Interviewer: How does a small protein grip helices whose exposed hydrocarbon and aromatic groups lie among charged arginines? That is the problem posed by this site on a site-specific integrase from Actinomycetes.

The target sequence is: MHVQAVKTGGIVSSVVLVGPDGEPVPPVTRFLRYVLDSGRSPNTALAYGYDLRLVFEFFAERGIDWREFRPSLALELLGWLRRRPVRGPAQRLGLSSVGSGGWLLAPASVARVLAAVWSFYDWAIVAELVTGENPMRRPRDVALAMVAERHRPFMGNASR

The starting design, a 65-residue minibinder, is: SEEELKRKLLAIYLIAFFYRRKERGRPVPPEVDAVYNKAFADFDKTGEVPEEDRDYLVKWVEKNR

Co-folded model of the target and the binder:
């Protein structure tokens, strides 16, 4: 997959994620249109394009339907991103290697990809392409329960 | 284990939350940012976030969403 900026009169007018068949990847390309139409810069849309390319390559490699993304897959994606060799961007428009060592993504780039997933599924829910809660938000409820359990001193000891 | 899975998913949630907040120009106090950066570095190196740092960050996130 590769990211392509479409220019009109020398100005970036759209950003497209192109699949291995040479066709646009529809949900990502629609999201990138939304980003531009929201008044965000072309560079912001390009950055989302590069990040979501990695996510959709992960989906393709694992045979995952992007509409069925769930929180456990975010953990698998993280592991895949951390072990993934960084390839030179010779054929990938505007993608640069992260880290001068040349073969792994820097931690900050992994964080950026996870943040892009969050923003993409926020949009996909509003666009009615997926139902339910954003899979990136769902771990919060588990966390709140874990914290609340540890800060409940009252239940077992009322003797004063 | 289920508890280990939950801890790792929570770390991913916090990483994505703080990155998005900074990207959108929303404030993160320096003391909170320092705890986040330590937690992220620890998770990157060990696969774990110290429980104390995790609980601090979660409480802050809930008050400042």
């Amino acid at each position: 997959m590769h990211v392509q900026a479409v220019k009109t009169g020398g100005i970036v007018s759209s950003v497209v994620l192109v699949g291995p068949d040479g066709e646009p990847v529809p949900p990502v390309t629609r999201f990138l249109r939304y980003v531009l139409d929201s008044g965000r810069s072309p560079n912001t849309a390009l950055a989302y394009g590069y990040d979501l390319r990695l996510v959709f390559e992960f989906f393709a490699e694992r045979g995952i339907d992007w509409r069925e993304f769930r929180p456990s897959l975010a953990l698998e994606l993280l592991g895949w991103l951390r072990r993934r060799p960084v390839r030179g961007p010779a054929q990938r428009l505007g993608l640069s290697s992260v880290g001068s060592g040349g073969w792994l993504l820097a931690p900050a780039s992994v964080a950026r990809v996870l943040a892009a997933v969050w923003s993409f599924y926020d949009w996909a829910i509003v666009a009615e392409l997926v139902t339910g809660e954003n899979p990136m938000r769902r771990p919060r409820d588990v966390a709140l329960a874990m914290v609340a359990e540890r800060h409940r001193p009252f239940m077992g000891n009322a003797s004063r | 284990s289920e508890e280990e899975l939950k801890r790792k998913l929570l770390a991913i949630y916090l990483i994505a939350f703080f990155y998005r907040r900074k990207e959108r120009g929303r404030p993160v106090p320096p003391e909170v940012d320092a705890v986040y950066n330590k937690a992220f570095a620890d998770f990157d190196k060990t696969g774990e976030v110290p429980e104390e740092d995790r609980d601090y960050l979660v409480k802050w996130v809930e008050k400042n969403r």

Designer: Structures and effects on binding are all computed here, not measured. Each design is compared with the working design, the best so far, and every replacement is in the binder.

Interviewer: What is your verdict on glutamate 23 to tyrosine, in helix 1?

Designer: Very unfavourable; predicted binding falls sharply. Glu23 only grazes target Arg40 and Tyr48, while tyrosine hydrogen-bonds to target Thr44. Helix 3 loses contacts, but the size of the penalty is unexplained.

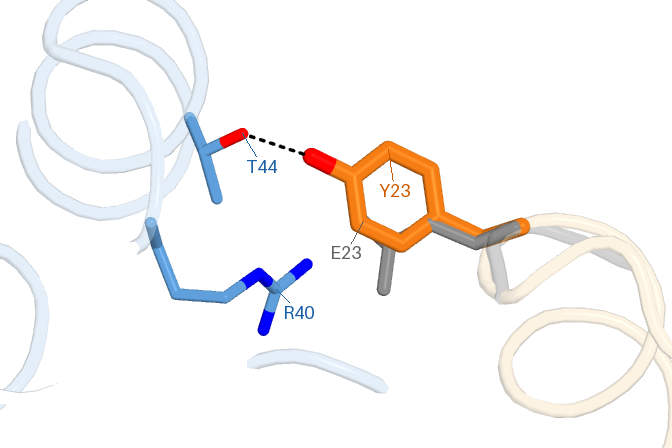
Glutamate 23 to tyrosine near target Arg40 and Thr44, with the old binder overlaid on the new pose, the old side chain gray, the new orange and target residues blue. These views use one predicted model apiece and draw its polar contacts as dashes; some don't hold up in repeat predictions, and the text doesn't count them.

Interviewer: Does tyrosine 13 to valine, in helix 1, make the association less stable?

Designer: Yes, much less stable in the prediction. Tyr13 lies against target Trp118, Arg137 and Arg140. Valine, probably too short to span them, only brushes target Pro139, and the binder shifts.

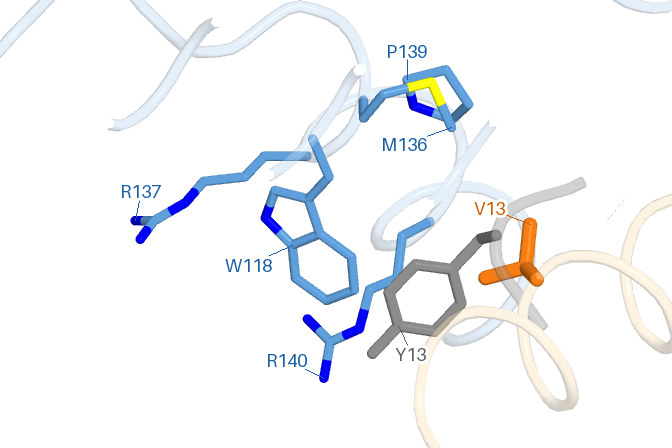
Tyrosine 13 to valine near target Trp118, Arg137, Pro139 and Arg140.

Interviewer: Is lysine 6 to isoleucine, with phenylalanine 43 to leucine and aspartate 44 to serine, an improvement?

Designer: No, a large predicted regression. Position 6 trades target Val142 for Ala143. In helix 2, position 43 leaves target Leu78, and position 44 loses its salt bridge to target Arg82. No single replacement can be blamed.

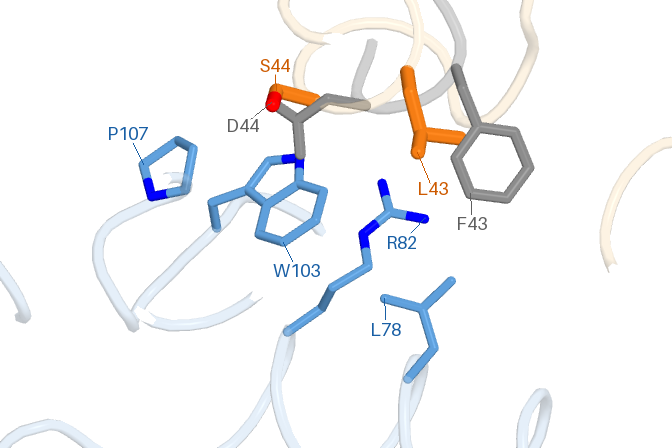
Aspartate 44 to serine and phenylalanine 43 to leucine near target Leu78, Arg82 and Pro107.

Interviewer: Suppose I claim aspartate 44 to alanine alone makes a better binder. Do you agree?

Designer: I agree; it is predicted to bind better and becomes the working design. Alanine gives up the bridge to target Arg82 but still rests on target Pro107. Perhaps a small nonpolar group suits that ring better than a carboxylate, which is costly to strip of water.

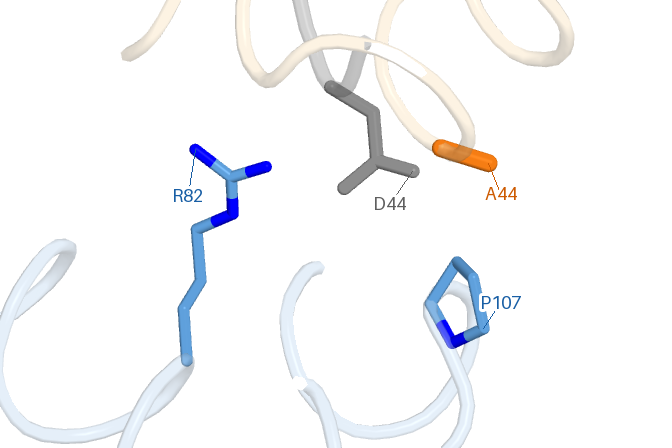
Aspartate 44 to alanine beside target Arg82 and Pro107.

Interviewer: Does phenylalanine 40 to valine, in helix 2, strengthen the hold?

Designer: No, modelled binding stays roughly level, so Phe40 remains. Its ring covers target Pro107, Ala108 and Ala111; valine keeps only Pro107. Binder Ile15 gains target Leu114, which may compensate.

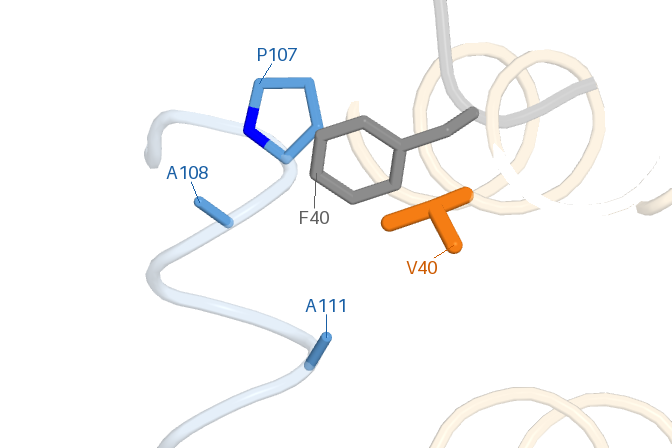
Phenylalanine 40 to valine near target Pro107, Ala108 and Ala111.

Interviewer: Does leucine 9 to aspartate, in helix 1, make a better or worse binder?

Designer: Far worse, by prediction. Leu9 sits against target Pro71, and a charge probably suits that nonpolar spot badly. The new complex is too uncertain for its contacts to be read.

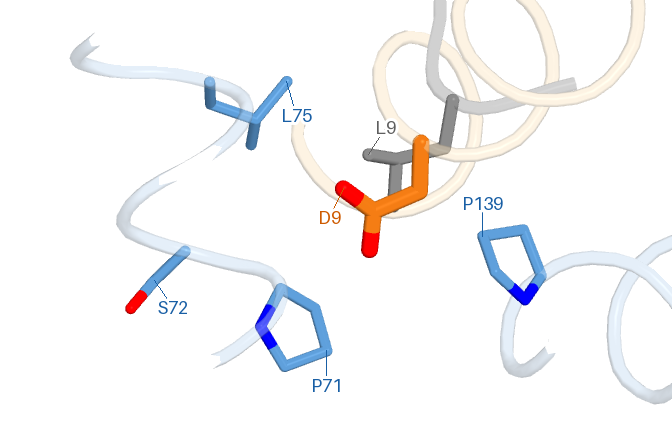
Leucine 9 to aspartate near target Pro71, Leu75 and Pro139.

Interviewer: How do you judge tyrosine 19 to phenylalanine, arginine 20 to alanine and arginine 54 to lysine?

Designer: Strongly unfavourable for predicted binding, with no reliable placement of the binder. In helix 1, Tyr19 covers target Ala111, Arg112 and Ala115, while Arg20 hydrogen-bonds to target Ser119 and pairs with target Asp122. Arg54, in helix 3, hardly reaches the target. Losing Arg20's polar links is a plausible cause, but is not isolated.

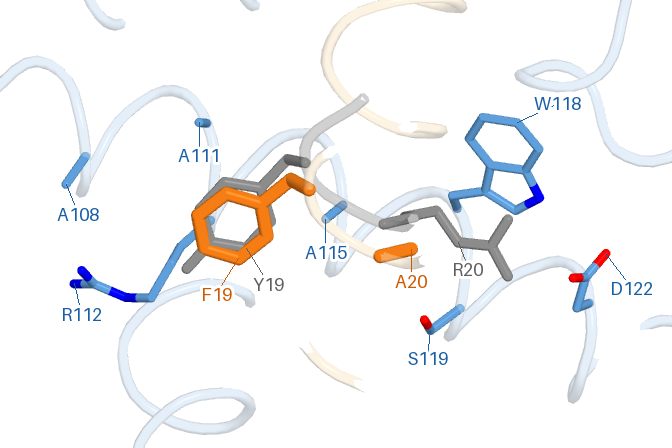
Tyrosine 19 to phenylalanine and arginine 20 to alanine near target Ala111, Ala115, Ser119 and Asp122.

Interviewer: Does phenylalanine 40 to leucine destabilize the association?

Designer: No, the computed association is more stable, and Leu40 is carried forward. It keeps target Pro107 and Ala111 and exchanges Ala108 for Val110, which binder Phe43 now meets too. Leucine may fit more snugly than the ring while reaching farther than valine.

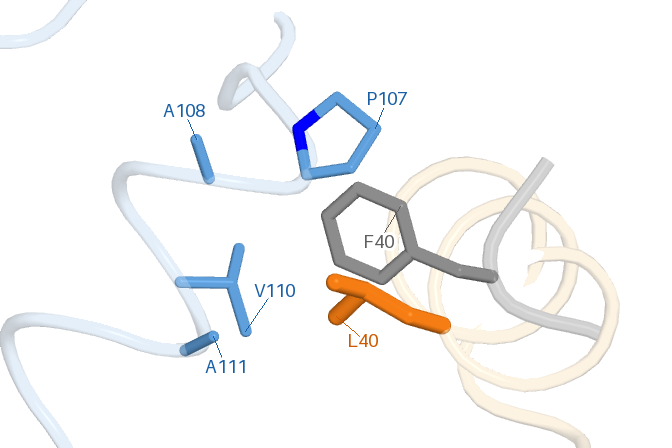
Phenylalanine 40 to leucine near target Pro107, Ala108, Val110 and Ala111.

Interviewer: Do alanine 44 to arginine, aspartate 55 to proline and glutamate 62 to glutamine improve binding?

Designer: No, the prediction is a regression. Position 44 leaves target Pro107 for Ala108, bringing positive charge near target Arg112. Helix 3 loses the salt bridges from Asp55 to target Arg150 and Glu62 to target Arg140, and the binder moves. Any of these could contribute.

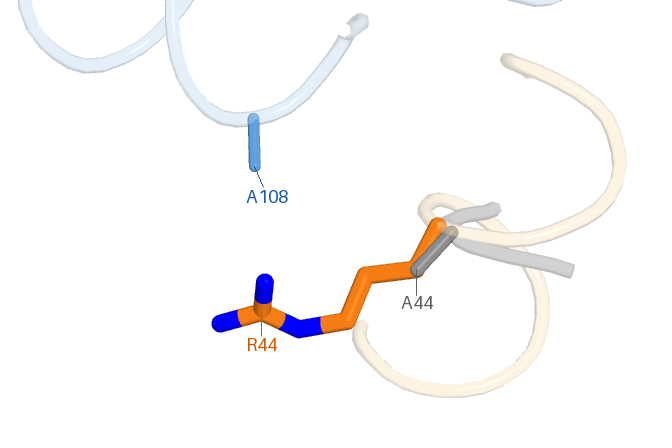
Alanine 44 to arginine near target Ala108, with the old binder overlaid on the new pose.

Interviewer: Would you agree that tyrosine 13 to glutamine, valine 58 to histidine and arginine 65 to tryptophan make a better binder?

Designer: I disagree; expected binding is far worse. Gln13 hydrogen-bonds to the backbone of target Arg137 but leaves target Trp118. Position 58, in helix 3, loses target Val147. The terminal Trp65 reaches target Trp118 and Arg138, apparently without making up the difference.

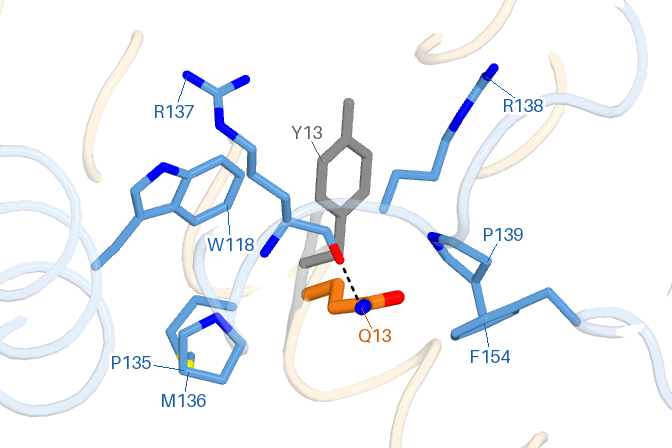
Tyrosine 13 to glutamine near target Trp118, Arg137 and Arg138.

Interviewer: Do isoleucine 12 to methionine, alanine 16 to valine and tyrosine 19 to phenylalanine, all in helix 1, tighten the grip?

Designer: Yes, predicted binding strengthens, and all three enter the working design. Met12 keeps target Leu75 and Leu114 and adds Ala74 and Met136. Val16 adds target Ala115 to Leu114 and Trp118, while Phe19 keeps tyrosine's partners. Fuller nonpolar packing is a likely reason, though the credit belongs to the set.

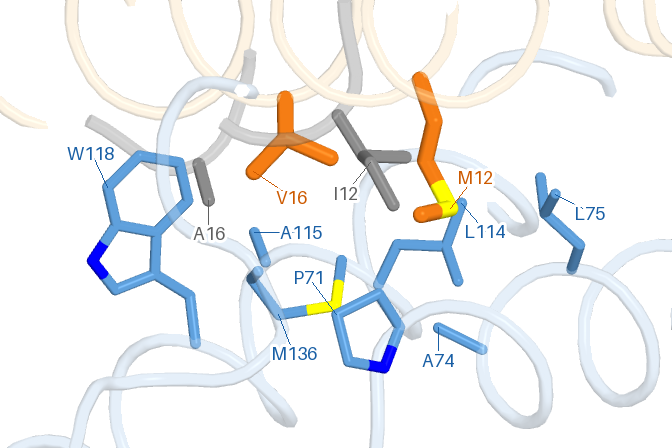
Isoleucine 12 to methionine and alanine 16 to valine near target Leu75, Leu114, Trp118 and Met136.

Interviewer: Better or worse with phenylalanine 19 to methionine, phenylalanine 43 to leucine and glutamate 62 to phenylalanine?

Designer: Much worse, as modelled. Position 19 loses target Ala115, and position 43 loses target Leu114, though its backbone bonds to target Arg82. Position 62 trades a salt bridge with target Arg138 for contact with target Met146. These effects cannot be separated.

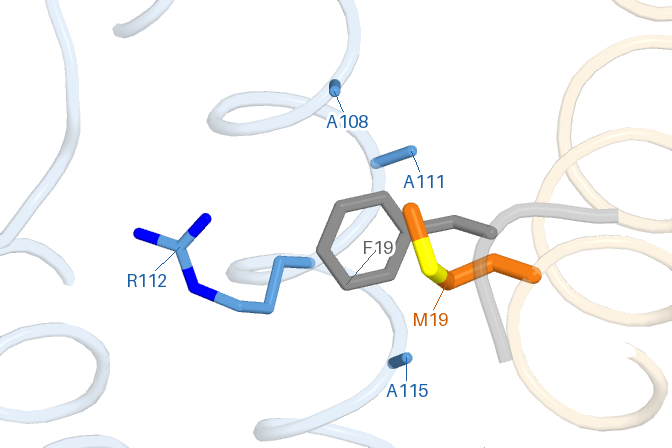
Phenylalanine 19 to methionine near target Ala111, Arg112 and Ala115.

Interviewer: And your verdict on arginine 65 to glutamine?

Designer: Neutral; predicted binding is flat, so Arg65 stays. Glutamine removes a positive charge near target Arg138 and makes little contact itself. That repulsion probably matters little at the chain's end.

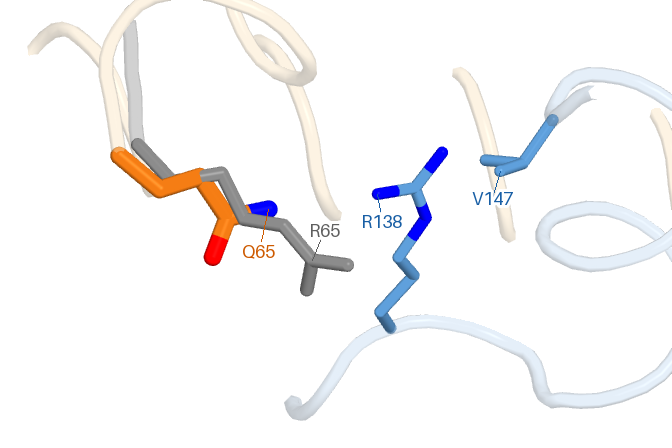
Arginine 65 to glutamine near target Arg138 and Val147.

Interviewer: Does tyrosine 13 to glutamine alone make the association less stable?

Designer: Yes, computed stability drops. Glutamine keeps target Trp118 but loses Arg137 and Arg138. The binder repositions, and its Glu62 loses the bridge to target Arg138. The broad ring seems useful for joining the target's helix and loop.

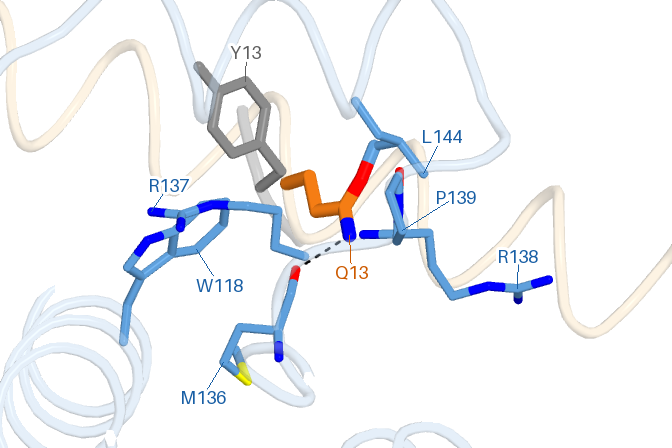
Tyrosine 13 to glutamine near target Trp118, Arg137 and Arg138.

Interviewer: Is leucine 9 to phenylalanine, with tyrosine 13 to glutamate and phenylalanine 43 to leucine, an improvement?

Designer: No, predicted binding is about equal, and the working design stands. In a shifted arrangement, Phe9 spreads onto target Ala74, Met136, Arg137 and Arg138, while Glu13 keeps only target Trp118. Leu43 loses target Leu114, and binder Met12 loses several partners. Phe9 may be covering the loop that Tyr13 vacates.

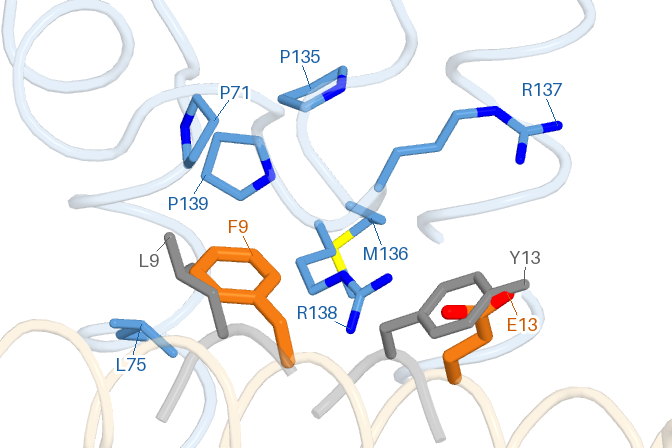
Leucine 9 to phenylalanine and tyrosine 13 to glutamate near target Pro71, Leu75 and the Pro135–Pro139 loop.

Interviewer: Say I claim lysine 45 to tyrosine, in helix 2, binds better. Agreed?

Designer: No, it is predicted to bind worse. Tyrosine gains target Pro107, but this position's backbone hydrogen bond to target Arg82 disappears, as does binder Phe43's contact with target Leu114. The ring may disturb how helix 2 sits.

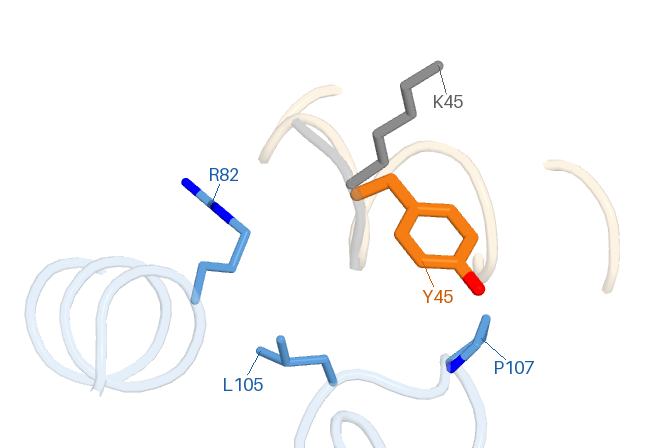
Lysine 45 to tyrosine near target Arg82, Leu105 and Pro107.

Interviewer: Does leucine 9 to alanine strengthen the hold?

Designer: No, modelled binding weakens. Leucine nestles among target Pro71, Leu75 and Pro139; alanine scarcely reaches the latter two and probably leaves a gap. Binder Lys6 gains a salt bridge to target Asp141, seemingly too little to compensate.

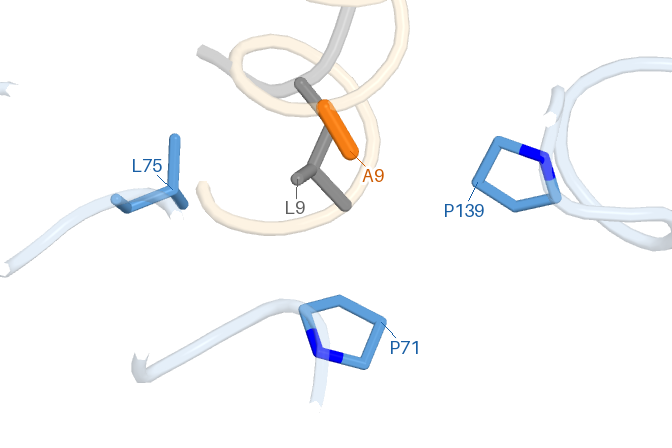
Leucine 9 to alanine near target Pro71, Leu75 and Pro139.

Interviewer: Would valine 16 to tryptophan give a better or worse binder?

Designer: A far worse one, in the prediction. Valine fits against target Leu114, Ala115 and Trp118, while tryptophan retains only Trp118. The binder is displaced, and its Arg20 loses packing against target Ala115 and Trp118. The bulky ring probably does not fit.

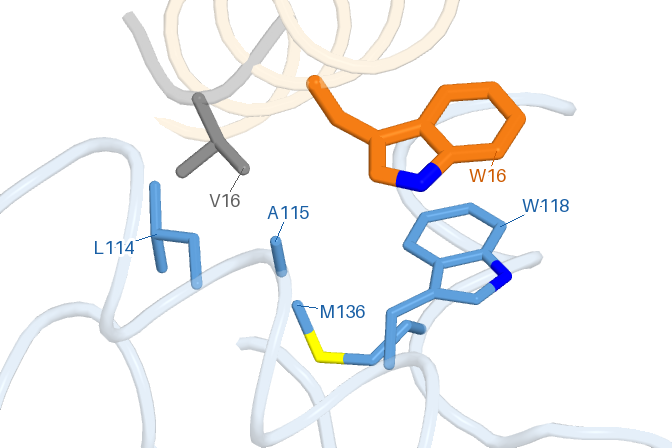
Valine 16 to tryptophan near target Leu114, Ala115 and Trp118.

Interviewer: What verdict would you give leucine 9 to isoleucine?

Designer: Unfavourable; predicted binding goes down. Both touch target Pro71, Leu75 and Pro139, so local contacts do not explain it, though binder Ile15 loses target Ala111. Branching closer to the backbone may suit this helical position less well.

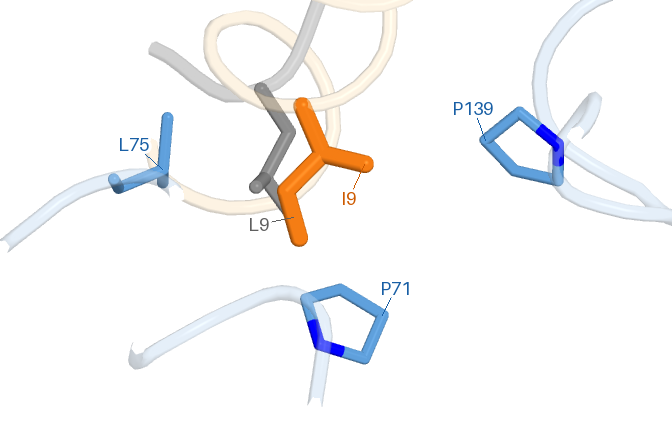
Leucine 9 to isoleucine near target Pro71, Leu75 and Pro139.

Interviewer: Which design is best overall?

Designer: The one carrying Met12, Val16, Phe19, Leu40 and Ala44. It is predicted to bind far better than the start, with a confidently modelled interface.

Its sequence is: SEEELKRKLLAMYLIVFFFRRKERGRPVPPEVDAVYNKALADFAKTGEVPEEDRDYLVKWVEKNR

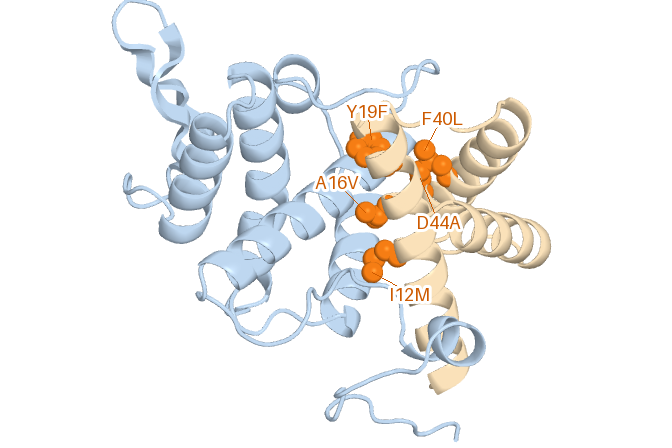
The final complex, with the target pale blue, the binder pale orange and side chains that differ from the start as orange spheres.

Interviewer: So what does this target want from a binder?

Designer: The predictions favour a closely fitted nonpolar face on helix 1. That means Leu9 against target Pro71, Leu75 and Pro139, and Tyr13 spanning target Trp118 and the Arg137 loop. As a set, they favour flexible Met12, compact Val16 and aromatic Phe19 along the patch around target Leu114 and Ala115. Binder Arg20 supplies polar links to target Ser119 and Asp122, though its worth is not isolated.

On helix 2, they favour medium-sized Leu40 and small Ala44 at target Pro107, with Phe43 retained against target Leu78 and Leu114, and Lys45 kept beside target Arg82.

They disfavour aspartate, alanine or isoleucine at binder position 9, shrinking Tyr13 on its own, great bulk at 16, and tyrosine at 23 or 45. An added hydrogen bond or salt bridge does not guarantee better predicted binding; the fit of the nonpolar face appears to matter more.